# Swaps in a minibinder for the Obg G domain

The target is the OBG-type G domain of the GTPase Obg from Mycoplasma mycoides subsp. mycoides SC.

Target sequence: ADVGFVGLPNAGKSTLLRAISNSKPVVADYPFTTITPQLGVARTKNNDTFIVADLPGLIQGASLGKGLGHQFLKHIERCLVICHIIDASGNFGSEDIIKNYELIRNELKTYNLNLEKRAEIIVLNKMDLDEAQLNLLDEKIINYFKNKKVIQISGLKKENIDQLLFMIYEELK

Starting binder sequence: EKKYLPTVELTKDEDGNYVLKTFHIDKKTGEEILVSTQTVPKERVERFLKRLKKRYPEIYKRAEEKLKKQ

Folding the sequences together gives this model.
């Protein structure tokens, strides 16, 4: 996988992964197909492609015994970019957004796979909701993320997804 | 060394949608750095503005003054 996606369960990661990976299934010589990581192919409007994966799923697969985990570990090693999906519509403003961001960052450290050191794109999701737009006006959010690579999307409304794919591809080059 | 309070601009497009842009100023160059652009569709603009006024009255006041000059 070229890109690993992470986020809390209700951040919209699954909806987004289905939106970007259902258009072109992976046709690959994938070994050991009975235990298969959930991989997808994303394509930019310029027809550049890359492989996306649910990073927690890869990590779970990497814990399999009897040598099966090595194939999942190879996919994890190839993940050059982490896309961190955050529900921007939280009911309590910037503190929940920042807290939820840091929870995932700390979890990535616990795997001992250097995932916290990879390039990160922060994806602020659910921007079709007023609460998300209002939360992002909070100076704490603006200041906390000002030196980070951030994009605002709606996975549900499929808004700004093409720009996300371009941004990911530029990080992979 | 010090936080910069963001500058927010709210404008109205030709279709009646609102475009909300958030900037901060790069202290080295003086340039406004665009942080975000969001669209508030016209069908929910009144609700959005009511919520904006309640939660961020200073932002609302500046935005209202610009919108009146449309």
């Amino acid at each position: 996988a070229d890109v690993g996606f992470v986020g809390l369960p209700n951040a919209g990661k699954s909806t987004l992964l289905r939106a970007i990976s259902n258009s072109k299934p992976v046709v690959a010589d994938y070994p050991f197909t009975t235990i298969t990581p959930q991989l997808g192919v994303a394509r930019t409007k310029n027809n550049d492609t890359f492989i996306v994966a649910d990073l927690p799923g890869l990590i779970q697969g990497a814990s399999l015994g009897k040598g099966l985990g090595h194939q999942f570990l190879k996919h994890i090693e190839r993940c050059l970019v982490i896309c961190h999906i955050i529900d921007a519509s939280g009911n309590f403003g910037s503190e929940d957004i920042i807290k939820n961001y840091e929870l995932i960052r700390n979890e990535l450290k616990t795997y001992n796979l250097n995932l916290e050191k990879r390039a990160e794109i922060i994806v602020l999701n659910k921007m079709d909701l007023d609460e998300a737009q209002l939360n992002l006006l909070d100076e704490k959010i603006i200041n906390y993320f000002k030196n980070k690579k951030v994009i605002q999307i709606s996975g549900l409304k499929k808004e700004n997804i093409d720009q996300l794919l371009f941004m990911i591809y530029e990080e992979l080059k | 060394e010090k936080k910069y309070l963001p500058t927010v601009e709210l404008t109205k497009d030709e279709d009646g949608n609102y475009v909300l842009k958030t900037f901060h100023i790069d202290k080295k160059t003086g340039e406004e750095i665009l942080v975000s652009t969001q669209t508030v569709p016209k069908e929910r603009v009144e609700r959005f503005l009511k919520r904006l006024k309640k939660r961020y009255p200073e932002i609302y006041k500046r935005a209202e003054e610009k919108l009146k000059k449309q």

Nothing here is measured: all structures and effects on binding are a model's predictions.

## Pro6 to Lys, Thr11 to Lys, Glu14 to Lys, Val40 to Ala

Pro6, in the binder's first strand, rests against target Glu139 and Ile142. Val40 grazes target Gln133, while Thr11 and Glu14 make no lasting contact. What happens when all four change?

The result is a large predicted loss, so the starting design remains the parent. The variant cannot be placed reliably on the target. A charged lysine may suit the nonpolar Ile142 poorly, but no swap is tested alone.

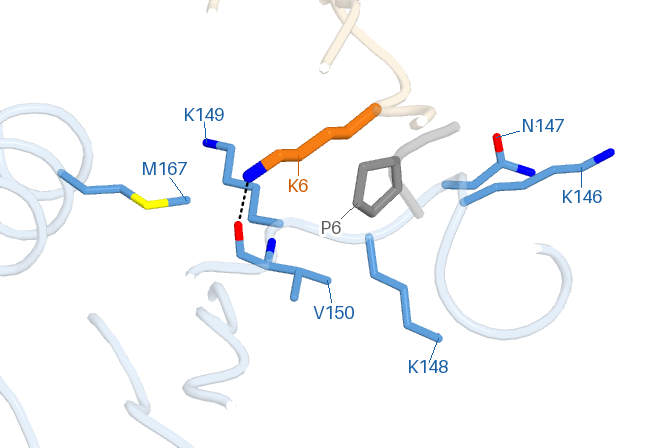
Pro6 to Lys, with the old binder overlaid on the new pose near target Lys146 to Val150; the old side chain is gray, the new one orange and target residues blue. The close-ups each come from a single predicted structure, whose polar contacts are dashed; some don't hold up in repeat predictions, and the text doesn't count them.

## Val35 to Met, Arg51 to Ile

Arg51, in the binder's first helix, forms salt bridges with target Asp130 and Glu131 and leans on Leu134. Binder loop residue Val35 has no steady partner. How do these nonpolar replacements fare?

Predicted affinity hardly moves, and the parent stays. Ile51 gives up the salt bridges but still touches target Leu134, and Met35 reaches target Leu136. Either the changes offset each other or those bridges add little.

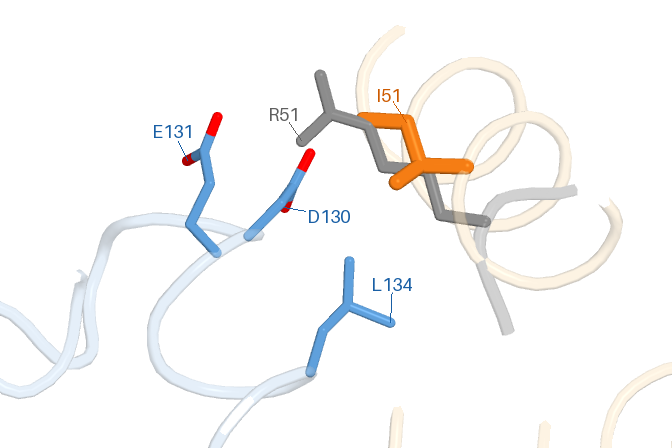
Arg51 to Ile, beside target Asp130, Glu131 and Leu134.

## Arg51 to Val

What if Arg51, with its salt bridges and its packing against target Leu134, is the only residue replaced?

Predicted binding is about the same, and the swap is not kept. Val51 retains only the Leu134 contact. The bridges appear dispensable, perhaps because pairing charges barely repays the cost of stripping away their water.

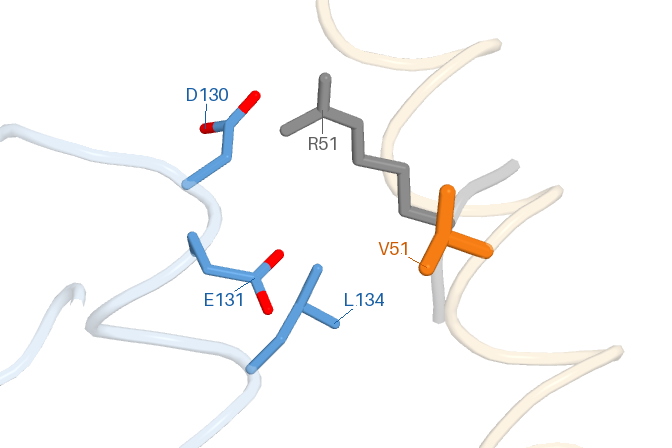
Arg51 to Val, beside target Asp130, Glu131 and Leu134.

## Ile33 to Tyr

Ile33, in the binder's third strand, has no consistent contact with the target. What does tyrosine do here?

Predicted affinity rises, and this variant becomes the parent. Tyr33 makes no steady contact either, although binder Pro6 now touches target Leu137. The contacts do not clearly explain the gain.

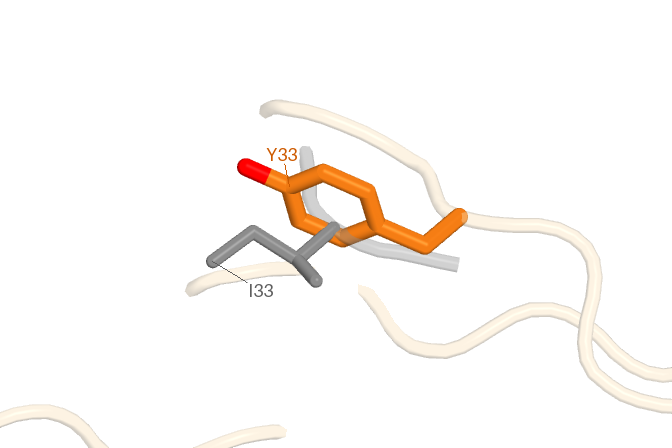
Ile33 to Tyr, with no target residue near enough to draw.

## His24 to Gln, Val45 to Ala

In the parent, second-strand His24 lies against target Ile142, while Val45 in the first helix has no regular partner. How does a variant with both swaps compare?

It is expected to be a stronger binder, and both swaps carry forward. Gln24 still meets target Ile142, and Ala45 stays out of contact. No favorable new contact accounts for the result, and neither swap can be credited alone.

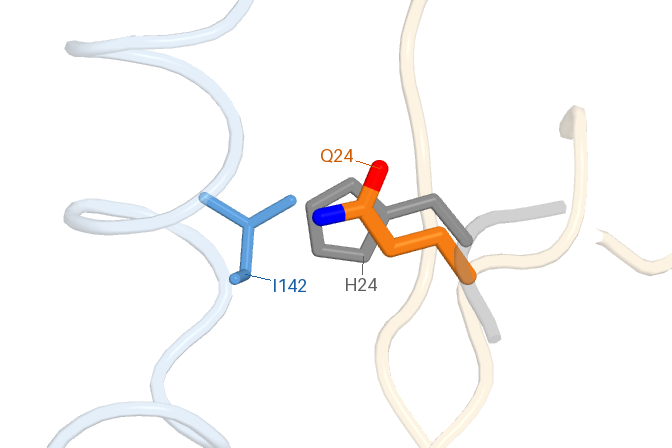
His24 to Gln, beside target Ile142.

## Lys2 to Tyr, Gln24 to Val, Gln38 to Val, Phe48 to Met

Binder Lys2 makes a backbone hydrogen bond to target Lys146, and Gln24 touches target Ile142. Fourth-strand Gln38 skims the target around Met127 and Gln133, while Phe48, in the first helix, presses on target Asp130 and Leu134. What comes of replacing all four?

Predicted affinity stays level, so the parent stands. Tyr2 meets target Glu139, Lys140 and Asn143, Val24 meets target Ile142 and Lys146, and Val38 meets target Gln133. Met48 keeps target Asp130 but trades Leu134 for Gln133. New packing may balance what is lost.

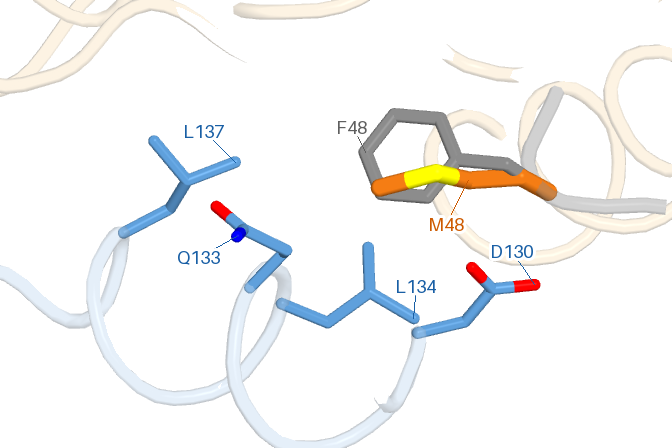
Phe48 to Met, among target Asp130, Gln133, Leu134 and Leu137.

## Gln24 to Tyr, Gln38 to Ser

Binder Gln24 sits against target Ile142, and Gln38 only brushes the surface. What if the first grows and the second shrinks?

This brings a predicted loss, and both swaps are dropped. Tyr24 contacts target Ile142 and Lys146, Ser38 scarcely reaches target Gln133, and binder Glu1 and Lys2 lose their hold on Lys146. The ring may displace the binder's N-terminus, though Ser38 could also be responsible.

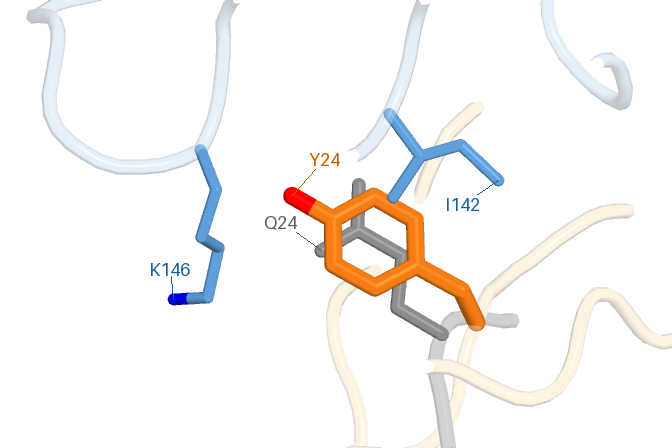
Gln24 to Tyr, beside target Ile142 and Lys146.

## Ser36 to Asn

Ser36, in the binder's fourth strand, is just within reach of target Gln133 and Gln152. Does a short amide change anything?

Predicted binding is essentially unchanged, and the parent keeps serine. Asn36 touches the same glutamines just as lightly, which probably explains the even result.

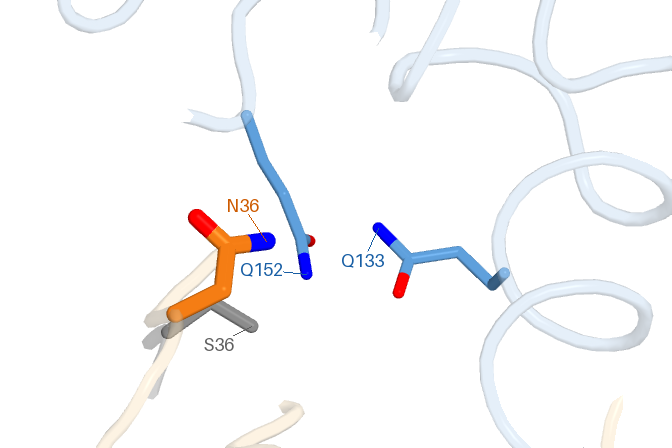
Ser36 to Asn, near target Gln133 and Gln152.

## Tyr4 to Asn, Pro6 to Met, Gln38 to Thr, Arg44 to Ala

Binder Tyr4 contacts target Asn143 and Lys146, Pro6 nestles among target Leu137, Glu139 and Ile142, and Gln38 makes glancing contacts. Arg44, in the first helix, bonds to the backbone of target Asp128 and forms a salt bridge with Asp130. What follows from these swaps?

Predicted affinity falls sharply, and the variant is discarded. The model finds no dependable binding arrangement. Disturbing first-strand packing and the arginine's polar contacts together may remove too much support, but their shares cannot be separated.

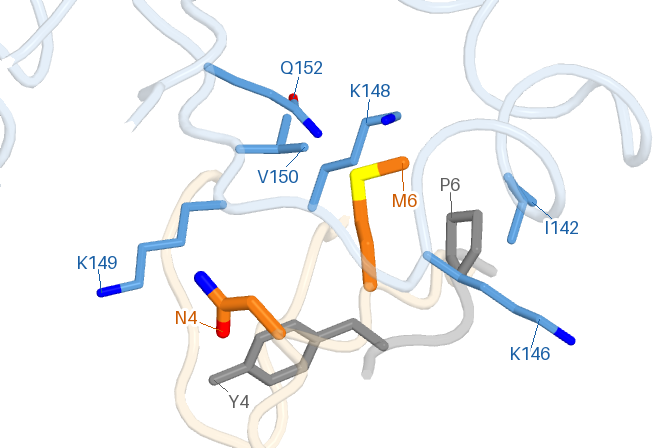
Pro6 to Met and Tyr4 to Asn, with the old binder overlaid on the new pose near target Ile142, Lys146, Val150 and Gln152.

## Ser36 to Gln

Binder Ser36 still only grazes target Gln133 and Gln152. How does the longer amide fare?

The variant is expected to be a weaker binder and is set aside. Gln36 settles against target Gln152, while binder Tyr56 loses its hydrogen bond to the backbone of target Asp138. Since asparagine is tolerated, the extra length may shift how the binder sits.

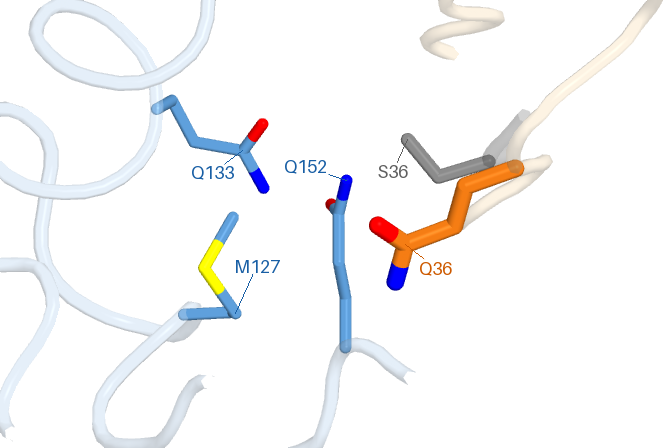
Ser36 to Gln, near target Met127, Gln133 and Gln152.

## Thr7 to Leu, Phe48 to Tyr

First-strand Thr7 brushes target Leu137, and binder Phe48 covers target Asp130 and Leu134. What is the effect of a leucine and an added ring hydroxyl?

Predicted affinity falls, leaving the parent in place. Leu7 has no stable contact, and Tyr48 keeps target Leu134 but moves from Asp130 to Gln133. The hydroxyl may fit poorly here, although the leucine could equally be the cause.

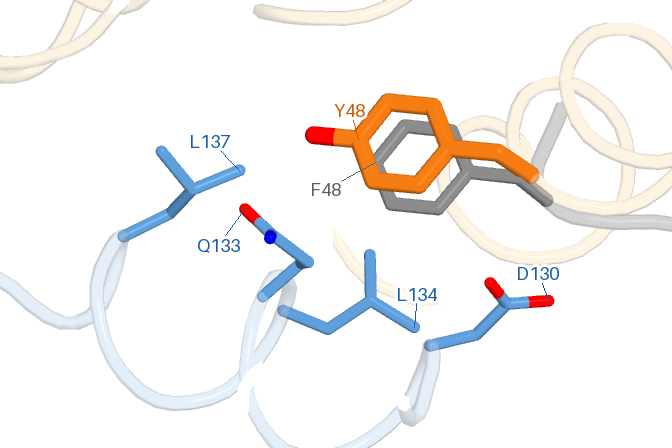
Phe48 to Tyr, among target Asp130, Gln133, Leu134 and Leu137.

## Lys3 to Asn, Phe23 to Ala, Ser36 to Asn, Arg51 to Lys

Binder Lys3 sits near the like charge of target Lys146, and second-strand Phe23 has no steady contact. Ser36 skims target Gln133 and Gln152, while Arg51 pairs with target Glu131 and touches Leu134. How does this combination compare?

It yields a predicted gain and becomes the parent. Asn3 removes the like-charge pairing, and Ala23 lightly touches target Leu137. Asn36 now hydrogen-bonds to both target glutamines, and Lys51 bridges target Asp130 and Glu131 while keeping Leu134. Less repulsion and better polar pairing may both help. Asn36 alone made no difference, so any benefit from it seems to depend on the other swaps.

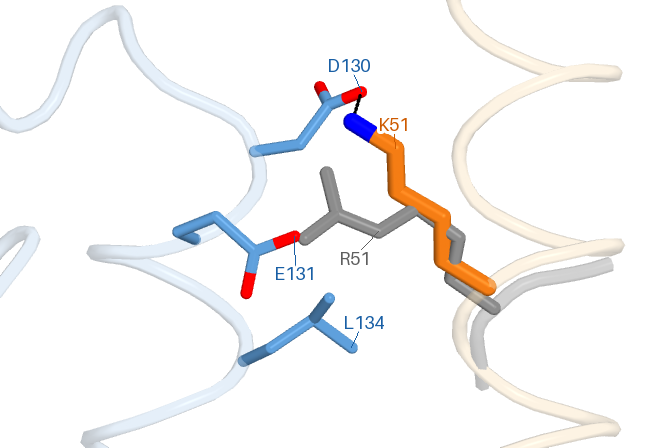
Arg51 to Lys, beside target Asp130, Glu131 and Leu134.

## Leu34 to Asn

Leu34, in a binder loop, rests on target Ile142. What happens with a polar side chain of similar size?

The outcome is a predicted loss, so leucine stays. Asn34 leaves Ile142 and makes a backbone hydrogen bond to target Gln152, but binder Val35 loses its own. The swap apparently sacrifices hydrophobic packing merely to relocate a bond.

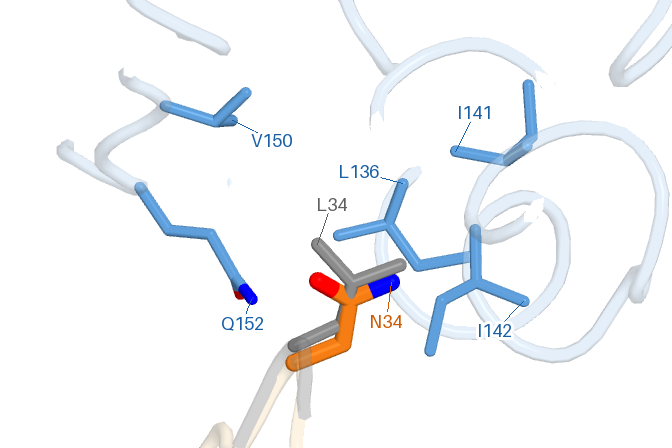
Leu34 to Asn, near target Leu136, Ile141, Ile142, Val150 and Gln152.

## Gln24 to Phe, Asn36 to Ile

In this parent, Gln24 hydrogen-bonds to the backbone of target Leu136 and Leu137 and touches Ile142. Binder Asn36 bonds to target Gln133 and Gln152. What if both amides become hydrophobic?

A weaker binder is expected, and neither swap is kept. Phe24 spreads over target Leu136 through Glu139 and Ile142, and Ile36 meets target Met127, Gln133, Leu136 and Gln152. Neither side chain can make the old hydrogen bonds, and broader packing seemingly fails to compensate.

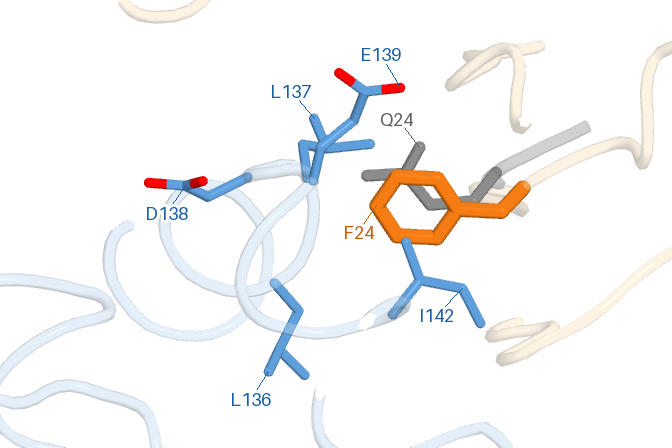
Gln24 to Phe, beside target Leu136, Leu137, Asp138, Glu139 and Ile142.

## The final design and what the target wants

The best design combines Lys3 to Asn, Phe23 to Ala, His24 to Gln, Ile33 to Tyr, Ser36 to Asn, Val45 to Ala and Arg51 to Lys. It shows a large predicted gain over the start, with a confidently modelled interface.

Final binder sequence: EKNYLPTVELTKDEDGNYVLKTAQIDKKTGEEYLVNTQTVPKERAERFLKKLKKRYPEIYKRAEEKLKKQ

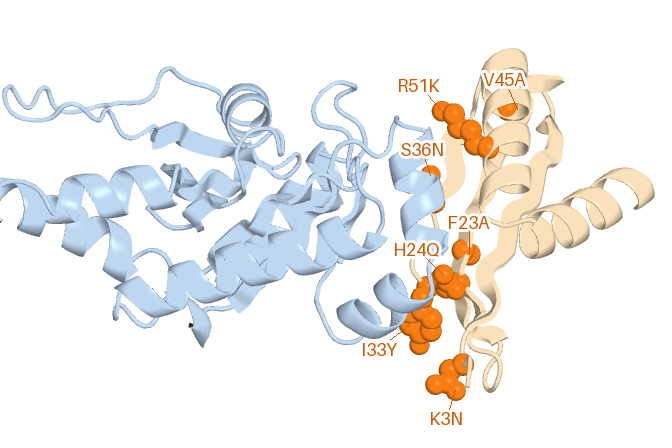
The final complex, with the target pale blue, the binder pale orange and side chains that differ from the start as orange spheres.

The predictions favor nonpolar cover for the target's hydrophobic side chains. Binder Phe48, Leu52 and Tyr56 cover target Leu134; binder Pro6, Val8 and Ile59 meet target Leu137; and binder Tyr4, Tyr33 and Leu34 meet target Ile142. Single swaps support tyrosine at 33 and leucine at 34, while the rest is inferred from contacts and combined swaps.

Around this packing, the favored design has polar groups of suitable reach: Gln24 toward the target backbone, Asn36 toward target Gln133 and Gln152, and Arg44 and Arg47 toward target Asp130. Binder position 51 tolerates charged or nonpolar residues, all of which touch target Leu134.

The predictions argue against asparagine at binder position 34 and glutamine at 36. Less certainly, because the swaps come in groups, they disfavor phenylalanine or tyrosine at 24, isoleucine at 36, tyrosine at 48, a positive charge near target Lys146, and replacing binder Pro6 or Arg44.